The site on this DUF3822 domain-containing protein from Sphingobacterium posed a problem of mixed chemistry. Its helices, strands and loops set aromatic and aliphatic side chains among carboxylates, amides and hydroxyls. A binder had to cover the nonpolar surface while compensating the polar groups for any water it displaced.

The target sequence was: MKYTSKNFHLHYIPQYKLFVKADFLEDTLIVVDESNEVQAMFSYPTNEPDAEAIKLLGLPFQYVFVSLPVQSLVFIPAEVYQEENHPLYQTFLIDDHVERTQVYTLDNLQITASYQYDLLLYNRWRAIFPHAKFAADFQFILTEVQTYIPMQGTVLGAHFNNTQVELFGFKNGKFLFYNVFDINNVDDLNYFVLTTCQAFDLPIRLHKILISGVNVEHEYSIALSHFANRTEFLQTQVDLYADDEDIAKEANKFNIIATALLCVS

The binder, a nanobody of 118 residues, began as: EVQLVESGGGLVQAGGSLRLSCAASGSTDDFFSSRWYRQAPGKQRELVASIMSDGDTTYVDSVKGRFTISRDNAENTLYLQMNSLKPEDTAVYYCWDRDPVDIFKFYWGQGTQVTVSS

A model of the two together, with the target as the first chain:
Amino acid sequence: MKYTSKNFHLHYIPQYKLFVKADFLEDTLIVVDESNEVQAMFSYPTNEPDAEAIKLLGLPFQYVFVSLPVQSLVFIPAEVYQEENHPLYQTFLIDDHVERTQVYTLDNLQITASYQYDLLLYNRWRAIFPHAKFAADFQFILTEVQTYIPMQGTVLGAHFNNTQVELFGFKNGKFLFYNVFDINNVDDLNYFVLTTCQAFDLPIRLHKILISGVNVEHEYSIALSHFANRTEFLQTQVDLYADDEDIAKEANKFNIIATALLCVS
Amino acid sequence: EVQLVESGGGLVQAGGSLRLSCAASGSTDDFFSSRWYRQAPGKQRELVASIMSDGDTTYVDSVKGRFTISRDNAENTLYLQMNSLKPEDTAVYYCWDRDPVDIFKFYWGQGTQVTVSS
């Protein structure tokens, strides 16, 4: 994907916002103005930017947000989290270096996440934009999902990103789990849904399935709909605008994480 | 600590009007990206209206043309004007606001009861 709006001007770079979605397969760069209109959008294989993307990355953006996958992630109930116990929590992480560990409390879910970014991706993007704000994909997903969670019943959520699905669950309003799986087909998806439901004592007939990252016509959406009485798609209140409908559609594939565009500093 | 407090609820006859207010305490920032939700007995909480940081508004179909969300930066107050009320609008109404600095943090109000009699 390569797109530059005819309204894009280097003069406006100090007012533009740059959003970066980095992962293991593809980097995506989205430049928006103050009205959430897409001014540029570039996608390229991870670490293989073309000349136009390299030029964009060299511009003096003042507002940069980078969304990264996590290398590891552990949730602790917020009421029992204690900072002095942080070394104990890190024993459940892949990398035991405390200084690389991030901590964030999702107040409304009453859980604390202890997590580490993929080190190579983090170091790369921090070197390009030393002052960028960083976040993990789970933060966007778990923030936006909260308003969809009923006080009674069972909910399974699925967020699709390339060849990965992020499965998460709630029972009677309470958070149960958040896990990431590699999938290649519907059979893989069905396997992980069934084994996850069994592991967390969720019924085969769920009250609700929440879907993000694929549309209603996708084979994964259709397969998931068979596990629940109700299917809903996660939607944020932030839409990305473009005069070209195809560009708007491509940009809004990242809608769940576009809430970063609301942050001005 | 930020607290959101709703007011303006009450009992009203069908066809009547109410104006809900939501005030923030413990915050120095204006309302940023805000919503009204409602929850009828035995139902799940549903979005009613939203207002974005740029002033853009959205409404659920069942209230379009009858309800108006607005904010007053000078008074640091979020409003929901509800006109042509129906018995179906009976619910506890909650205001919601996103933190302008930490976009993963948001605040709920405690709720205000709206009862619409036929």

All structures and outcomes described here were computed, and none was confirmed by experiment. Residues are numbered sequentially along each chain, without an antibody numbering scheme. Each variant was made from, and compared with, the best design so far, called the baseline.

## Variant 1: Ser50Val

Ser50Val left the binder's predicted hold on the target far looser than that of the starting baseline. Ser50, in the binder's CDR2 loop, had formed a hydrogen bond with target Gln237. Valine has no hydroxyl and is bulkier near the backbone, so lost bonding or crowding may have been responsible. The variant could not be placed reliably on the target, and serine was retained.

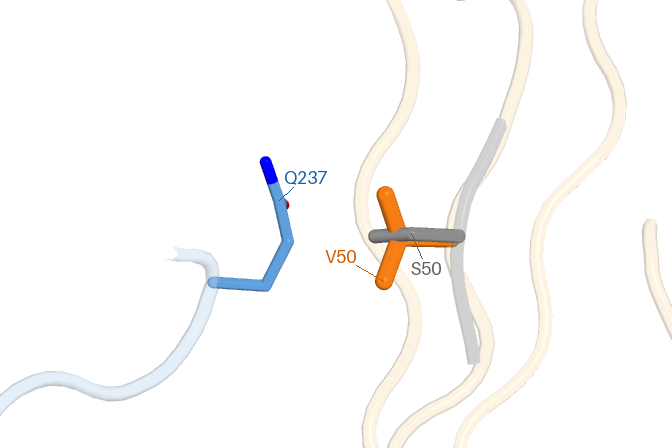
Ser50Val is laid onto the earlier design's pose beside target Gln237, with the old side chain gray, the new one orange and the target residue blue. Here and below, any dashes link polar atoms that lie close in one sampled model; the description keeps to bonds found in a majority of the models.

## Variant 2: Phe32Tyr + Ile103Leu

According to the prediction, Phe32Tyr + Ile103Leu bound far worse than the baseline. Phe32 in CDR1 had rested against target Leu262, and Ile103 in CDR3 against target Thr259 and Cys263. One substitution added a hydroxyl near a nonpolar contact, and the other moved a side-chain branch. Either could have spoiled the fit, but no credible complex emerged and their effects could not be separated. Both were dropped.

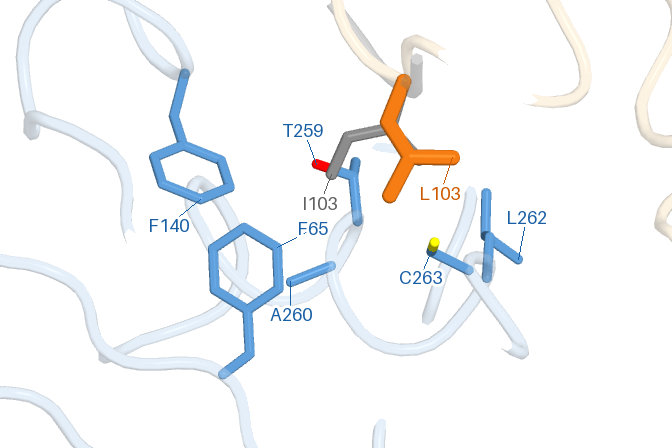
Ile103Leu is overlaid on the earlier pose among target Phe65, Phe140, Thr259, Ala260, Leu262 and Cys263.

## Variant 3: Ile103Pro

In terms of predicted binding, Ile103Pro made the binder far inferior to the baseline. The packing of isoleucine against target Thr259 and Cys263 gave way to an uncertain binding geometry. Although largely nonpolar, proline has less reach and restricts the backbone, so it may have altered both the contact and the shape of CDR3. Isoleucine stayed.

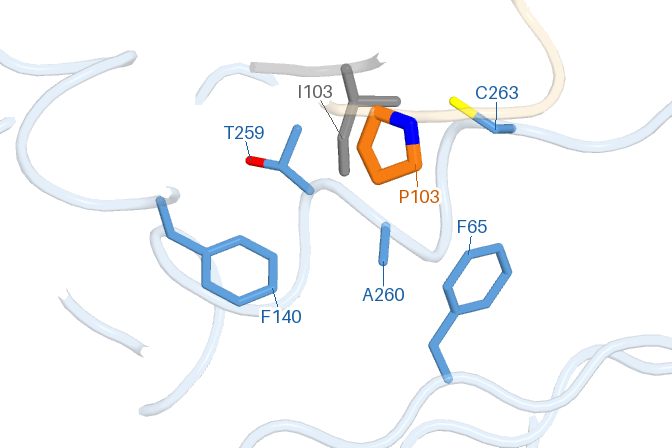
Ile103Pro is shown with target Phe65, Phe140, Thr259, Ala260 and Cys263.

## Variant 4: Phe106Arg

Modeling suggested that Phe106Arg greatly loosened binding relative to the baseline. The ring of Phe106 in CDR3 had lain against target Asn108, Thr143 and Gln146, illustrating that polar residues also offer surfaces for packing. A flexible, charged arginine probably could not replace that flat face on an uncharged patch. The variant had no dependable pose and was set aside.

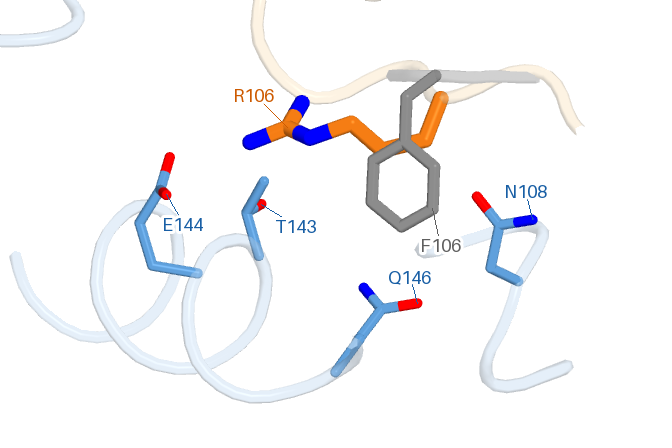
Phe106Arg is superimposed on the earlier pose near target Asn108, Thr143, Glu144 and Gln146.

## Variant 5: Arg35Ser

Once Arg35Ser was made, the binder was predicted to bind far worse than the baseline. Arg35 in CDR1 had formed a salt bridge with target Glu144, as had Arg98 in CDR3. Serine has neither the charge nor the length for this, and the variant's position on the target was unresolved. The binder's Arg98 apparently could not compensate, and Arg35 was kept.

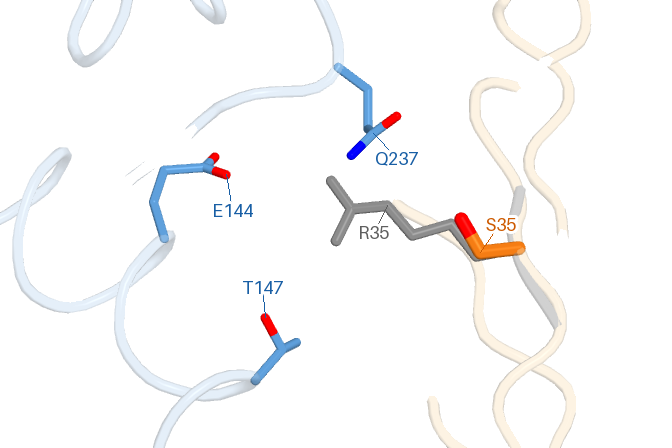
Arg35Ser is laid onto the earlier pose with target Glu144, Thr147 and Gln237.

## Variant 6: Asp54Asn

With Asp54Asn, the binder was expected to bind more tightly than the baseline. Asp54 in CDR2 had made no consistent contact, whereas asparagine formed a hydrogen bond to the backbone of target Glu34. An amide can donate a hydrogen bond where a carboxylate cannot, and removing a negative charge near an acidic residue may also have helped. The binder's framework Leu47 additionally settled against target Gln237. This variant became the baseline.

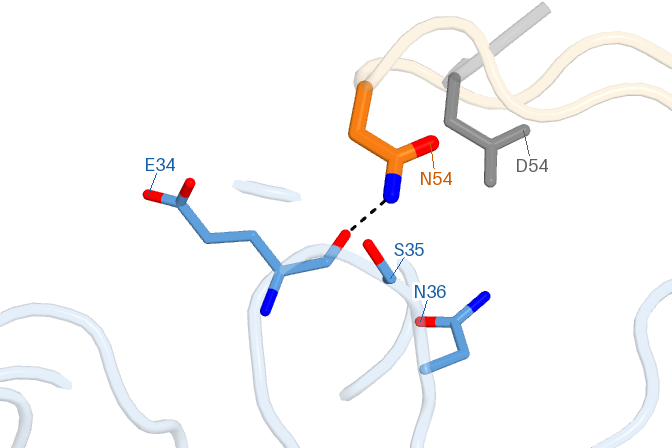
Asp54Asn is shown beside target Glu34, Ser35 and Asn36.

## Variant 7: Phe104Leu

Phe104Leu left the computed hold on the target much looser than the new baseline's. The binder's Phe104, in CDR3, had nestled among target Tyr104, Ala135, Gln139 and Phe140, with a backbone hydrogen bond to target Thr143. Leucine preserved hydrophobicity but yielded no trustworthy complex, suggesting that the size and flatness of the ring mattered in this partly aromatic pocket. Phenylalanine remained.

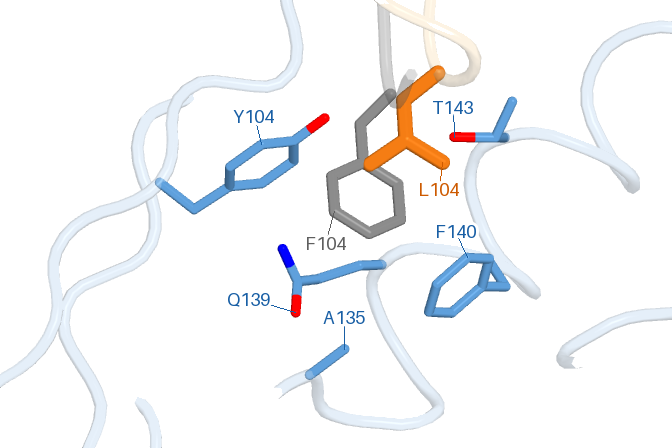
The binder's Phe104Leu is shown among target Tyr104, Ala135, Gln139, Phe140 and Thr143.

## Variant 8: Val101Asp

The prediction had the Val101Asp variant binding better than the baseline. Neither residue at this CDR3 position touched the target consistently, so the contacts did not explain the gain. An effect on loop conformation was possible but unproven. Asp101 was carried forward alongside Asn54.

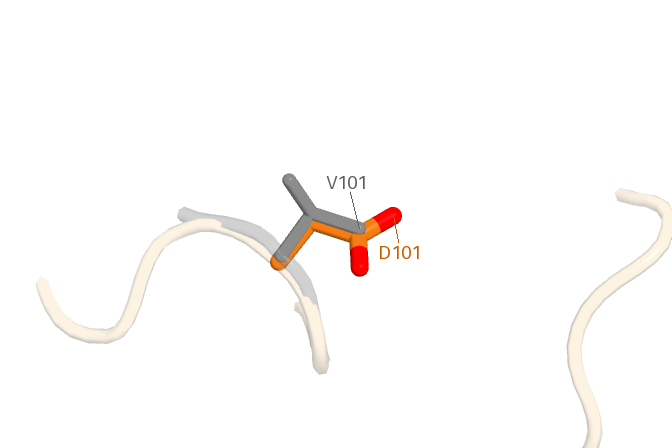
Val101Asp is shown with no target residue near enough to be drawn.

## Variant 9: Ser50Gln + Asp102Val

As a binding partner, Ser50Gln + Asp102Val was predicted to be far inferior to the baseline. There, Ser50 in CDR2 had lain against target Gln237, while Asp102 in CDR3 had both packed against and hydrogen-bonded to target Tyr104. Glutamine may have been too long, and a valine side chain cannot accept a hydrogen bond. The new contacts could not be established, nor the loss assigned to either substitution, and the pair was discarded.

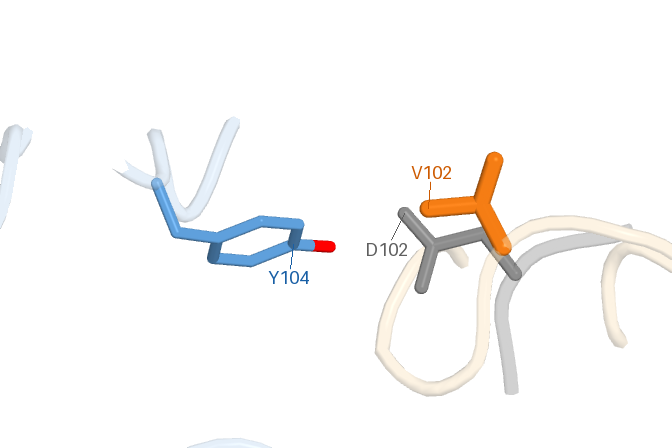
Asp102Val is overlaid on the earlier pose next to target Tyr104.

## Variant 10: Ile103Val

The modeled complex suggested that Ile103Val loosened binding relative to the baseline. The binder's Ile103 had reached target Phe65, Ala260 and Cys263, whereas valine met Thr259 and Cys263. Valine keeps the branching of isoleucine but is shorter by a carbon, so it probably occupied the same recess less completely. The baseline was unchanged.

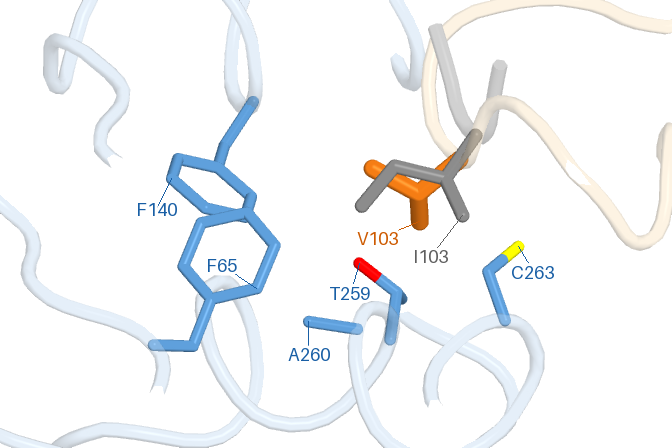
Ile103Val is shown with target Phe65, Phe140, Thr259, Ala260 and Cys263.

## Variant 11: Asp56Ile + Thr58Asn

When Asp56Ile + Thr58Asn was introduced, the binder was computed to bind better than the baseline. In CDR2, Asp56 had lacked a stable contact, and Thr58 had hydrogen-bonded to target Gln237. Ile56 only grazed target Ser35, Asn36 and Tyr241, while Asn58 brushed target Gln237 and Asp239. The binder's Met52 also lost its packing with target Gln237, and its Ile103 lost target Phe65 and Ala260.

These contacts gave little reason for an improvement. Removing a carboxylate near acidic target loops may have helped, but neither substitution was tested alone. Both entered the baseline.

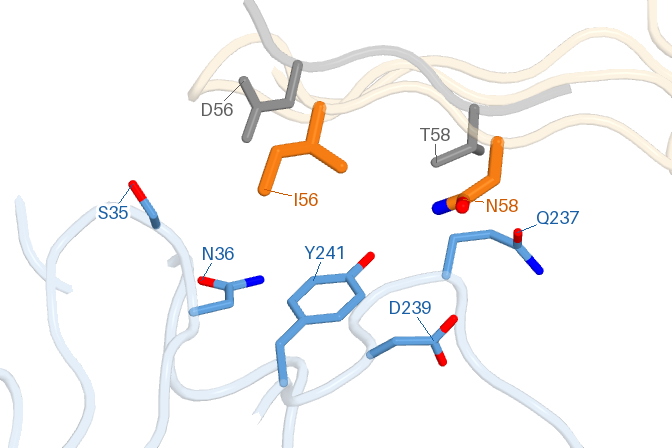
Asp56Ile + Thr58Asn is shown near target Ser35, Asn36, Gln237, Asp239 and Tyr241.

## Variant 12: Ile103Val

With Ile103Val, now made on the updated baseline, the binder was expected to bind less tightly. Isoleucine had contacted target Phe140, Thr259 and Cys263; valine exchanged Phe140 for Leu262, and the binder's Arg98 ceased to rest on target Thr259. In both backgrounds, shortening this side chain had cost contact with a target phenylalanine, supporting the inference that its reach mattered. Isoleucine was again retained.

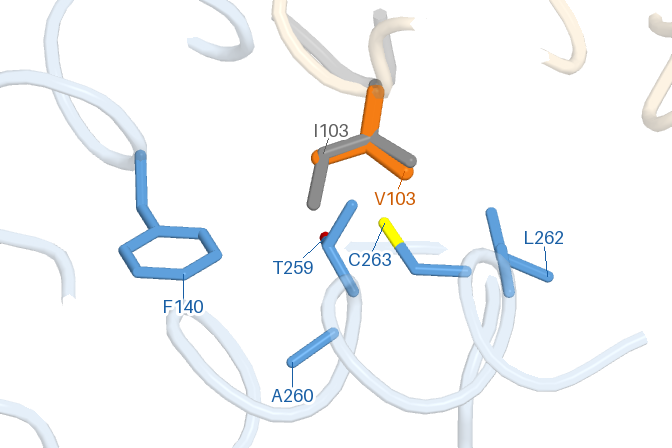
Ile103Val is shown among target Phe140, Thr259, Ala260, Leu262 and Cys263.

## Variant 13: Met52Ile

Met52Ile left the binder's predicted hold tighter than the baseline's. Methionine at this CDR2 position had leaned on target Val238, whereas isoleucine packed against target Leu262. Nearby, the binder's Asn54 gained a hydrogen bond to target Asn36, and its Ile56 settled onto target Tyr241. The more compact, less flexible side chain may have seated the whole loop better. The variant became the baseline.

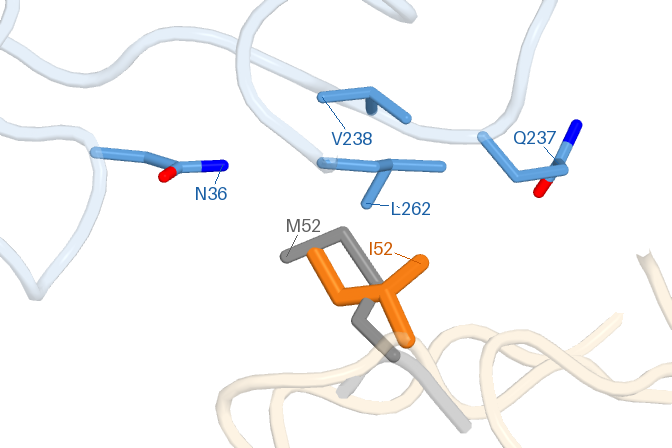
Met52Ile is shown with target Asn36, Gln237, Val238 and Leu262.

## Variant 14: Ser50Asp + Ile52Glu

According to the prediction, Ser50Asp + Ile52Glu bound far worse than the baseline. In CDR2, Asp50 still lay against target Gln237 but lacked serine's hydrogen bond. Glu52 formed a hydrogen bond to target Asn36 in place of isoleucine's packing with Leu262. The binder's Ile103 gained contact with target Ala260, while its Arg98 lost target Thr259. The cost of desolvating the added carboxylates, together with lost nonpolar contact, plausibly outweighed the new bond. The share of each substitution was unknown, and neither was kept.

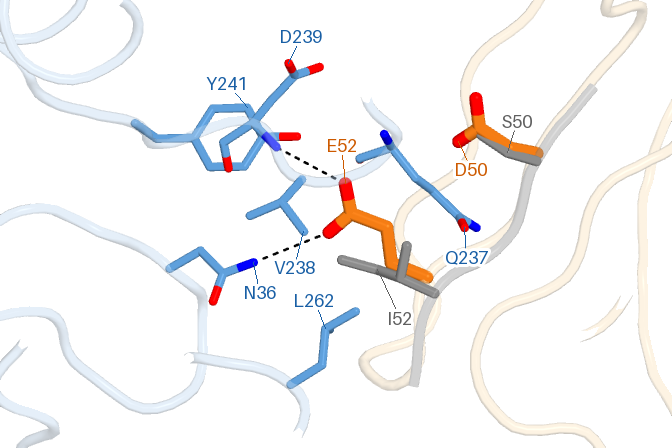
Ser50Asp + Ile52Glu is shown among target Asn36, Gln237, Val238, Asp239, Tyr241 and Leu262.

## The resulting design

Variant 13 was the best design overall and was predicted to bind far better than the starting nanobody. It carried Met52Ile + Asp54Asn + Asp56Ile + Thr58Asn + Val101Asp.

Its sequence was: EVQLVESGGGLVQAGGSLRLSCAASGSTDDFFSSRWYRQAPGKQRELVASIISNGITNYVDSVKGRFTISRDNAENTLYLQMNSLKPEDTAVYYCWDRDPDDIFKFYWGQGTQVTVSS

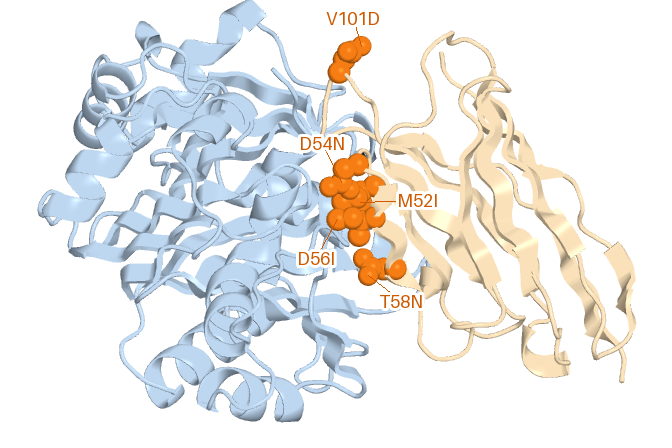
The whole final complex is shown with the target pale blue, the binder pale orange and the side chains that differ from the start as orange spheres.

## What the site favored

The predictions favored a binder that kept a closely fitted CDR3. This meant an aromatic Phe104 in the pocket around target Tyr104 and Phe140, a flat Phe106 over target Thr143 and Gln146, and the full length of Ile103 beside target Thr259 and Cys263. They also favored the long, positive Arg35 of CDR1 opposite target Glu144. Salt bridges from the binder's Arg98 and Lys105 to target Glu144 and Asp107, respectively, and the hydrogen bond from its Asp102 to target Tyr104 persisted, but were never tested in isolation.

The predicted gains came mostly from CDR2, which was best served by a small hydroxyl at position 50, a branched nonpolar residue at 52, a neutral amide at 54, and Ile56 with Asn58 as a pair. Asp101 in CDR3 was favored without a steady contact. The changes to avoid, on these predictions, were valine or proline at binder position 103, leucine or arginine in place of the rings at 104 and 106 respectively, loss of Arg35, valine at 50, and carboxylates at 50 and 52 together.